The target is the catalytic subunit of molybdopterin synthase from Sordariales fungi, an enzyme that helps build the molybdenum cofactor. Its site combines strands, helices and loops, mixing aromatic and charged side chains.

Target sequence: MATKQPTQNDECPQAPAQAEVQAQQQPQPQSSSSSSSSSSSSDPTEISEPNIYVALTHDHLNYQTTIDRVRSPEAGAIVVFAGTTRNNFNSLPVKHLSYTSYAPLALGTMLTICRSILVKHGLKGIAMVHRLGVVPIGEESILIAVSSPHRQAAWRAGEEALEECKAKVEVWKREEFAGEGGGVWRANRDGAVGVRVDEPKIGDGEGDKKEESNK

The starting design, a 92-residue helical minibinder: MSEAEAIRLKMRNLLEAFDRFLGNVDRRLLPTMNAKNRKEAKRLIREGLEMVAENRRRLRRGDEITMDDVDAVWKKIIEVVEFVEMVDREQQ

The two are predicted to dock like this:
């Protein structure tokens, strides 16, 4: 390993890539999450309070920044739940999920949930981040992170936060079913024979409106 | 759980969420709207609540619930969301 010898120019003899990572492992992931909060002049997409972070975003969810929001010297446990898009709904093949929300109400509800759970379980931190728009198979629609002194409270709080989110938060999901491999998946739509509804919807939402008006 | 039971559960949960959403629009957003927008909001709330009530009756009767039925509720939710977002833009 000639590179190991020349790395002995004080450039991290054990692992050059790790030395570069160390030079960049700035423990400031919050700056990146704050930079993602407002690319347009729209409504607020996040709320931050002491030990609580809630957000809605159309971007990919970031595990590390979400985890870092709940990190605490007083916490011995961090639990993270990631909700990902499955490829099926009760044996029907799923193409992707779509999420919509009315952000001012949804953020408020998420915050209320997190405040309640933080106090109830004695958490050191809680974060709830939900993705909006199209979420492809395998990608994350929600991240929930909680931290507590000990693991049992973290597990219980994480589960409760998810259940409360599903029950109360004004984020709605729609399954888009795959029709490409099997043809028309509309089971009882009379005029749909021979129409591949999942193709037209890609660049044109009007196709869905016309189909829906026939219902 | 069978497919039919799963679809019925999805409908039940969706109706509960929609009912809560409509209640929040009524209590928290309606008072902030001008007379024209308030009239339209009241119409949308009434239509949404009627849809919730009808589908709840169908669930209680044991009627078959299809994904098309679920999709119809979803579309009404979107209509309400789009309306309140339009009102927000006008009042900003």
């Amino acid at each position: 390993m000639a590179t190991k010898q020349p790395t002995q120019n004080d450039e991290c003899p054990q692992a050059p890539a790790q030395a570069e990572v160390q030079a960049q492992q700035q423990p400031q992931p919050q700056s990146s999450s704050s930079s993602s909060s407002s690319s347009s002049s729209s409504d607020p997409t996040e709320i931050s309070e002491p030990n609580i972070y809630v957000a809605l975003t159309h971007d990919h969810l970031n595990y590390q920044t979400t985890i870092d929001r709940v990190r605490s010297p007083e916490a011995g446990a961090i639990v993270v739940f990631a909700g990902t898009t499955r490829n099926n709904f009760n044996s029907l093949p799923v193409k992707h999920l779509s999420y919509t929300s009315y952000a001012p109400l949804a953020l408020g509800t998420m915050l209320t949930i997190c405040r309640s759970i933080l106090v109830k379980h004695g958490l050191k931190g809680i974060a709830m981040v939900h993705r909006l728009g199209v979420v492809p198979i395998g990608e994350e629609s929600i991240l929930i992170a909680v931290s507590s002194p000990h693991r049992q409270a973290a597990w219980r709080a994480g589960e409760e936060a998810l259940e409360e989110c599903k029950a109360k938060v004004e984020v709605w999901k729609r399954e888009e079913f795959a029709g490409e491999g099997g043809g028309v998946w509309r089971a009882n739509r009379d005029g749909a024979v021979g129409v591949r509804v999942d193709e037209p919807k890609i660049g044109d939402g009007e196709g869905d409106k016309k189909e829906e008006s026939n219902k | 759980m069978s497919e039919a039971e799963a679809i019925r559960l999805k409908m039940r949960n969706l109706l509960e969420a929609f009912d809560r959403f409509l209640g929040n629009v009524d209590r928290r957003l309606l008072p902030t709207m001008n007379a024209k927008n308030r009239k339209e909001a009241k119409r949308l709330i009434r239509e949404g609540l009627e849809m919730v009530a009808e589908n709840r009756r169908r669930l209680r009767r044991g009627d078959e619930i299809t994904m098309d039925d679920v999709d119809a509720v979803w579309k009404k939710i979107i209509e309400v969301v789009e309306f309140v977002e339009m009102v927000d833009r006008e009042q900003q």

All structures and binding effects here are computed rather than measured, so they may be mistaken. Each mutant is built on and compared with the baseline, the best design so far.

Problem: On binder helix 1, I7 touches target F89, R20 hydrogen-bonds to the backbone of target A167 and leans on K168, and F21 nestles among target Y102, L105 and W172. Will the target be bound less tightly after I7K, R20L and F21M?

Solution: Yes, less tightly, by prediction. No reliable bound structure emerges, and the three substitutions cannot be judged separately.

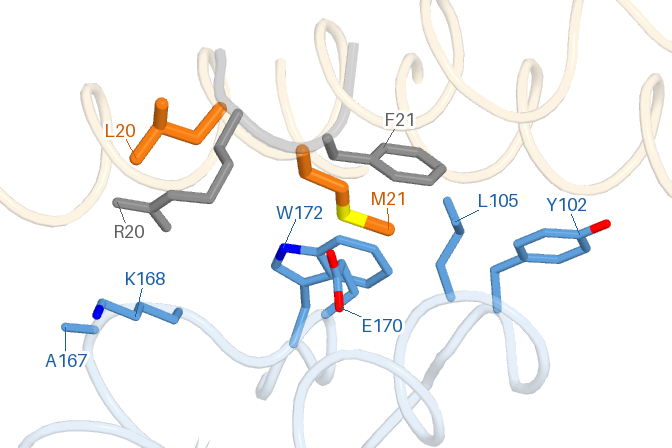
F21M and R20L with target Y102, A167 and W172, showing old side chains in gray, new ones in orange and target residues in blue. These views use one predicted model apiece and draw its polar contacts as dashes; the text goes by what most predictions agree on, which may be fewer bonds.

Problem: Binder A6 grazes target N90, while F21 and helix 3's I77 both meet target W172. Do A6T, F21L and I77M damage binding?

Solution: They do; predicted binding suffers. The binder's placement is uncertain, but leucine may fill the space between the target's rings less well than phenylalanine.

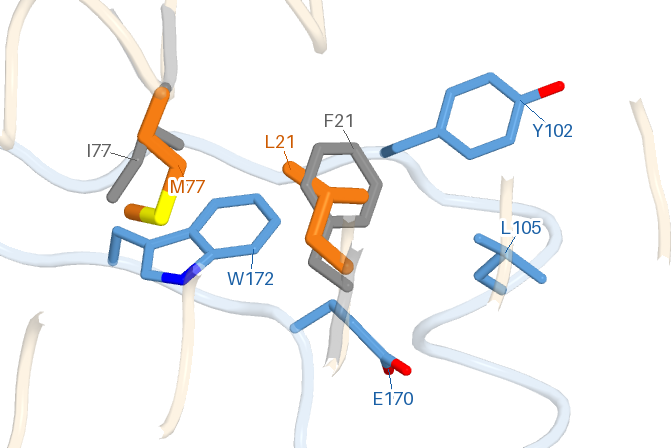
F21L and I77M with target Y102, L105 and W172.

Problem: Binder D68, on helix 3, has no lasting target contact. How does D68S alter the interaction?

Solution: It leaves the predicted strength about the same. Serine finds no partner either, although the binder shifts and its L14 meets target W172.

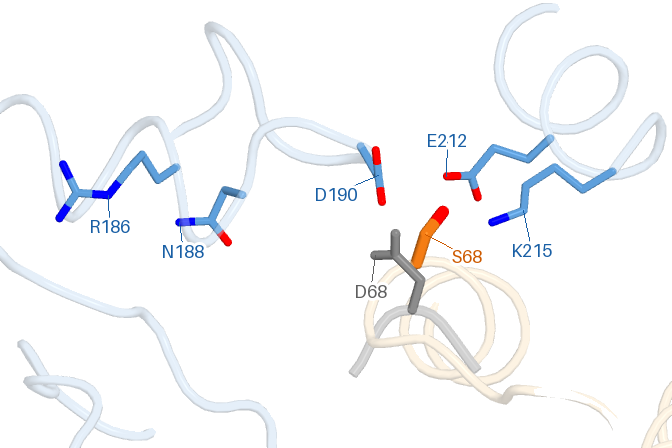
D68S with target R186, N188 and D190.

Problem: Binder R20 reaches the backbone of target A167. Would the R20W mutant be preferred over the baseline?

Solution: No, the baseline is predicted to bind better. The new contacts are unclear, but a rigid indole probably cannot reproduce the hydrogen bond of a long, flexible arginine.

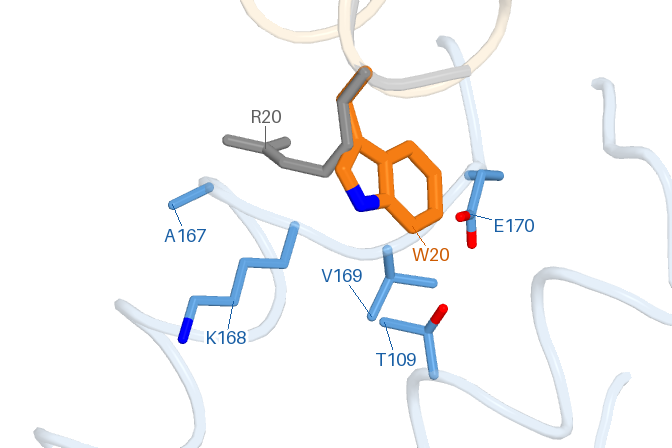
R20W with target A167, K168 and E170.

Problem: Binder L29 touches target Y102, binder V81 touches target W172, and binder F21 touches both. Would F21E, L29Y and V81N compromise the binder's hold?

Solution: Yes, a weaker hold is expected, with no dependable pose. Placing charged and polar groups against an aromatic patch is a plausible cause.

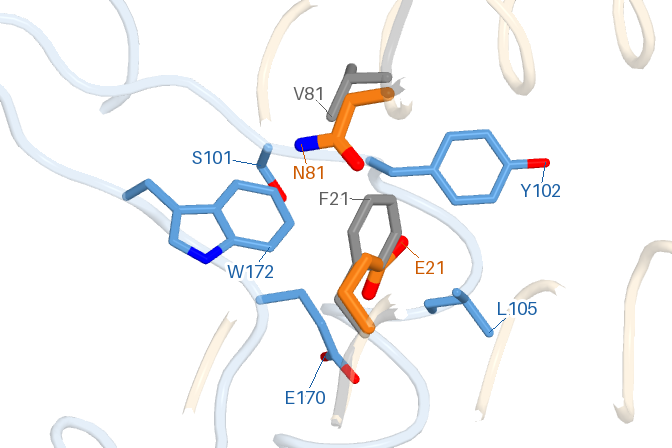
F21E and V81N with target Y102, L105 and W172.

Problem: R20Q puts a neutral amide in place of the arginine beside target A167 and K168. Does this mutant outperform the baseline?

Solution: No, it underperforms in the prediction and cannot be placed reliably. Glutamine can donate hydrogen bonds too, so arginine's reach or charge seems to matter.

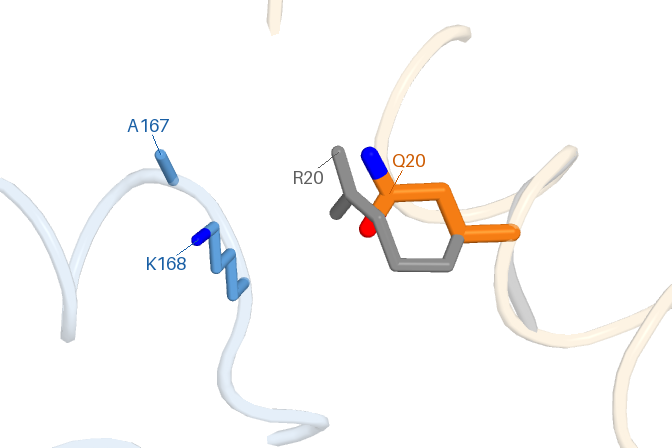
R20Q with target A167 and K168.

Problem: Binder A72, on helix 3, makes no consistent contact. Will the target be bound less tightly after A72L?

Solution: No, about equally tightly in the model. A shift brings binder V81 against target Y102, but the leucine stays unengaged, which may explain the tie.

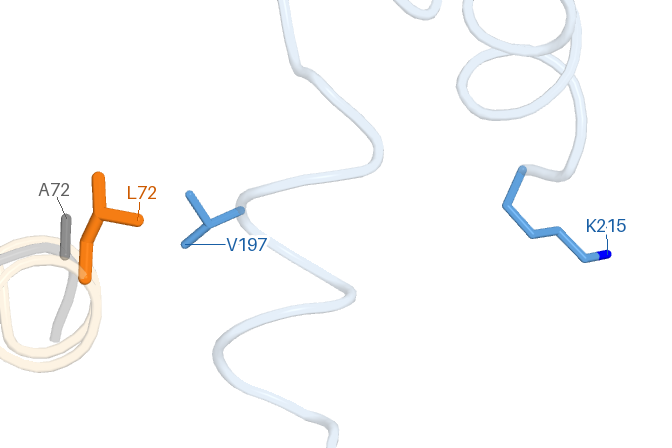
A72L with target V197 and K215.

Problem: Binder I7 rests on target F89, while the binder's F21 occupies the aromatic patch and its D68 lacks a partner. Do I7M, F21S and D68E damage binding?

Solution: They do; computed binding suffers, and the pose is unresolved. Losing the F21 ring is a likely contributor, though it is not tested alone.

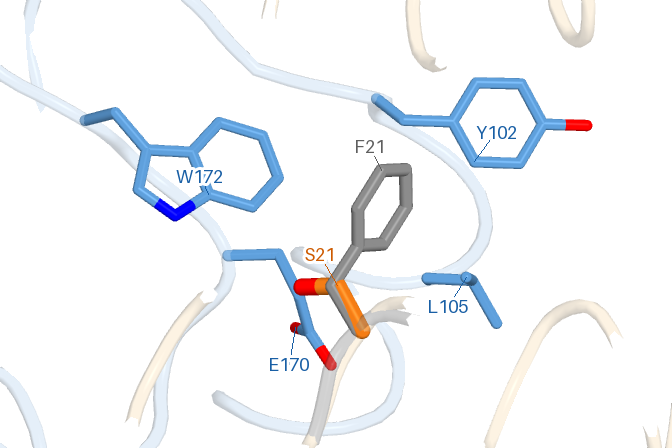
F21S with target Y102, L105 and W172.

Problem: Binder E3 skims target N90 and L92, and binder F21 and I77 press on target W172. How do E3Q, F21L and I77Y alter the interaction?

Solution: The predicted interaction is diminished. With no trustworthy structure, one guess is that leucine leaves a gap while tyrosine crowds its neighbors.

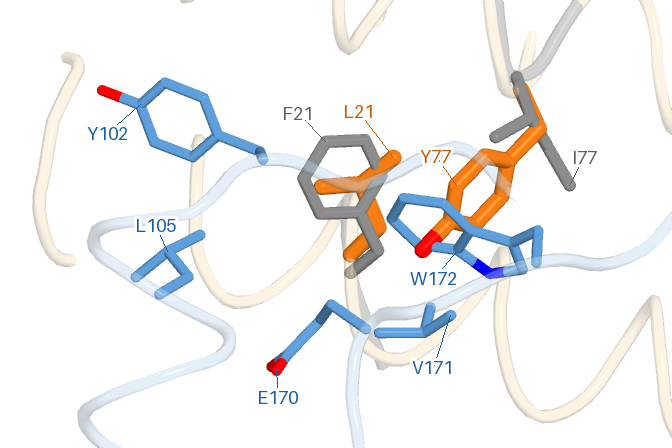
F21L and I77Y with target Y102, L105 and W172.

Problem: Binder V81, on helix 3, sits against target W172. Would V81L be preferred over the baseline?

Solution: No, the baseline is expected to bind better. The mutant has no clear pose. Both residues are hydrophobic, which points to size or shape as the difficulty.

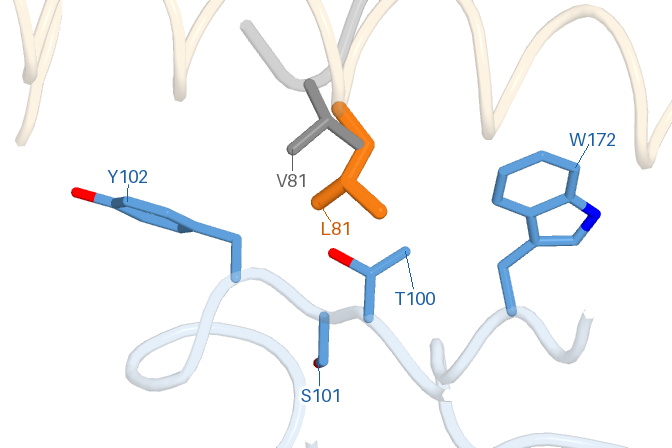
V81L with target T100, Y102 and W172.

Problem: Binder E3 brushes target N90 and L92, and binder R20 bonds to target A167. Binder D88 hydrogen-bonds to target Y102, near the like-charged target D43. Would E3M, R20M and D88E compromise the hold?

Solution: Yes, the modelled hold weakens. The contacts are too uncertain to explain it, but losing R20 is already costly on its own.

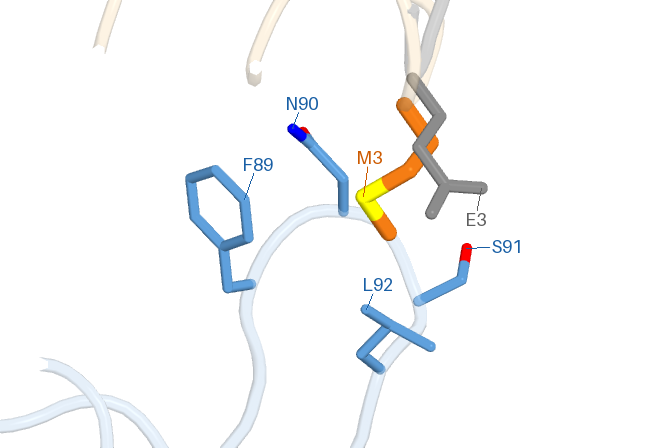
E3M with target F89, N90 and L92.

Problem: Binder N24, on helix 1, touches target L105 and hydrogen-bonds to target E170. Is it correct to say that N24K outperforms the baseline?

Solution: Correct; predicted binding is far better, and this mutant becomes the baseline. Lysine still touches target L105, hydrogen-bonds to T109 and forms a salt bridge with E170. Its long stem and charged tip apparently suit a hydrophobic spot bordered by an acid. The binder also shifts, bringing its S2, A6 and V81 to target N90, F89 and Y102, respectively.

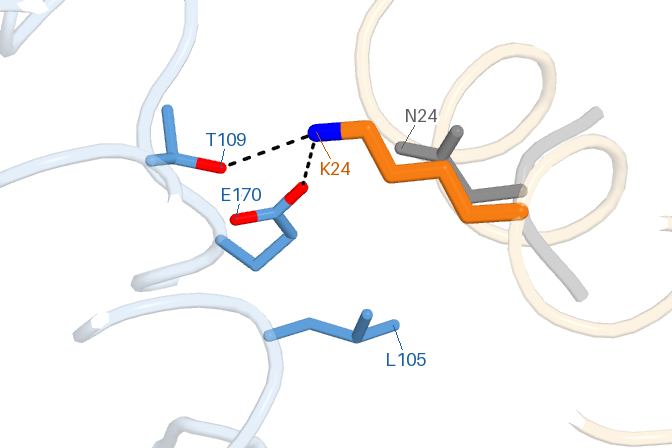
N24K with target L105, T109 and E170.

Problem: Binder E3, early in helix 1, now lies against target L92. Will the target be bound less tightly after E3L?

Solution: No, more tightly, by prediction, so E3L joins N24K in the baseline. In an adjusted pose, leucine contacts both target F89 and L92, hydrophobic loop residues that probably prefer it to a carboxylate.

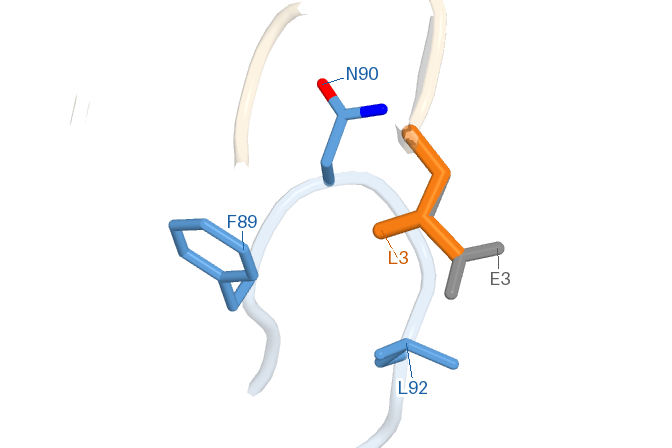
E3L with target F89, N90 and L92.

Problem: The backbone of binder M1 hydrogen-bonds to target N90. Does M1Q damage binding?

Solution: It doesn't; predicted binding is about level, and the baseline keeps M1. After a shift, glutamine only grazes target N90, suggesting that this terminal bond contributes little.

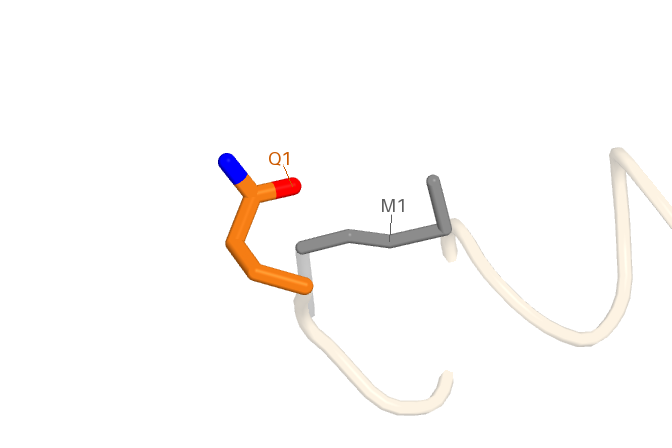
M1Q in close-up on the binder.

Problem: On binder helix 1, A17 just reaches target W172. On helix 3, W74 lies against target R174, and binder K75 holds a like charge near that arginine. How do A17S, W74L and K75D alter the interaction?

Solution: The predicted interaction is enhanced, and all three are kept. S17 hydrogen-bonds to target W172, L74 maintains contact with target R174, and D75 forms a salt bridge with it. As the pose shifts, binder K10 bonds to the backbone of target K173. Turning repulsion into attraction plausibly helps, but no substitution can be credited alone.

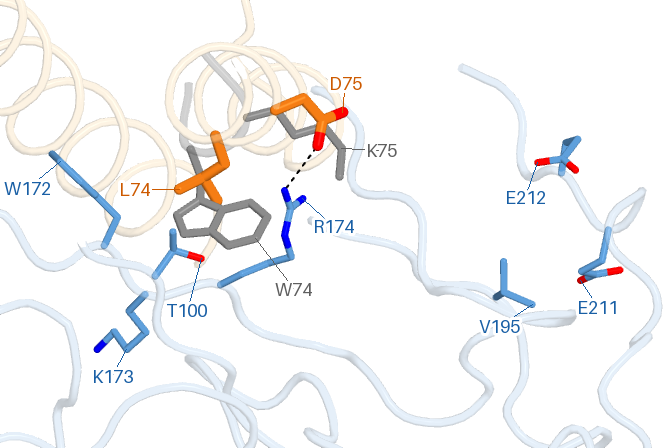
W74L and K75D with target W172, K173 and R174.

The best design carries E3L, A17S, N24K, W74L and K75D. It has a confidently modelled interface and is predicted to bind far better than the start.

Final sequence: MSLAEAIRLKMRNLLESFDRFLGKVDRRLLPTMNAKNRKEAKRLIREGLEMVAENRRRLRRGDEITMDDVDAVLDKIIEVVEFVEMVDREQQ

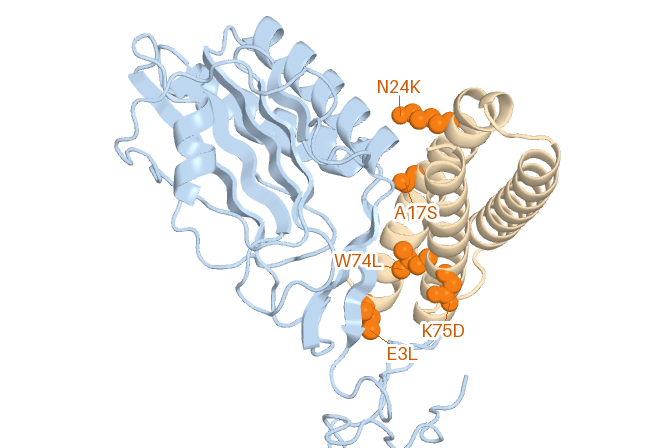
The final complex, with the target pale blue, the binder pale orange and side chains that differ from the start as orange spheres.

The predictions favor a hydrophobic center, with binder F21, I77 and a compact V81 covering the patch around target Y102 and W172. Beside it, they favor long, positive side chains: binder R20 for the backbone of target A167, and binder K24 for target E170. Leucine at binder position 3 suits the target's F89 and L92 loop. Binder S17, L74 and D75 are favored as a set, offering a hydroxyl to target W172, and a hydrophobic contact and an acid to target R174.

The predictions argue against replacing binder R20 or enlarging V81 to leucine. Every mutant lacking F21 also fares worse, though each carries other substitutions. The lone changes tried at binder positions 1, 68 and 72 offer no clear predicted gain.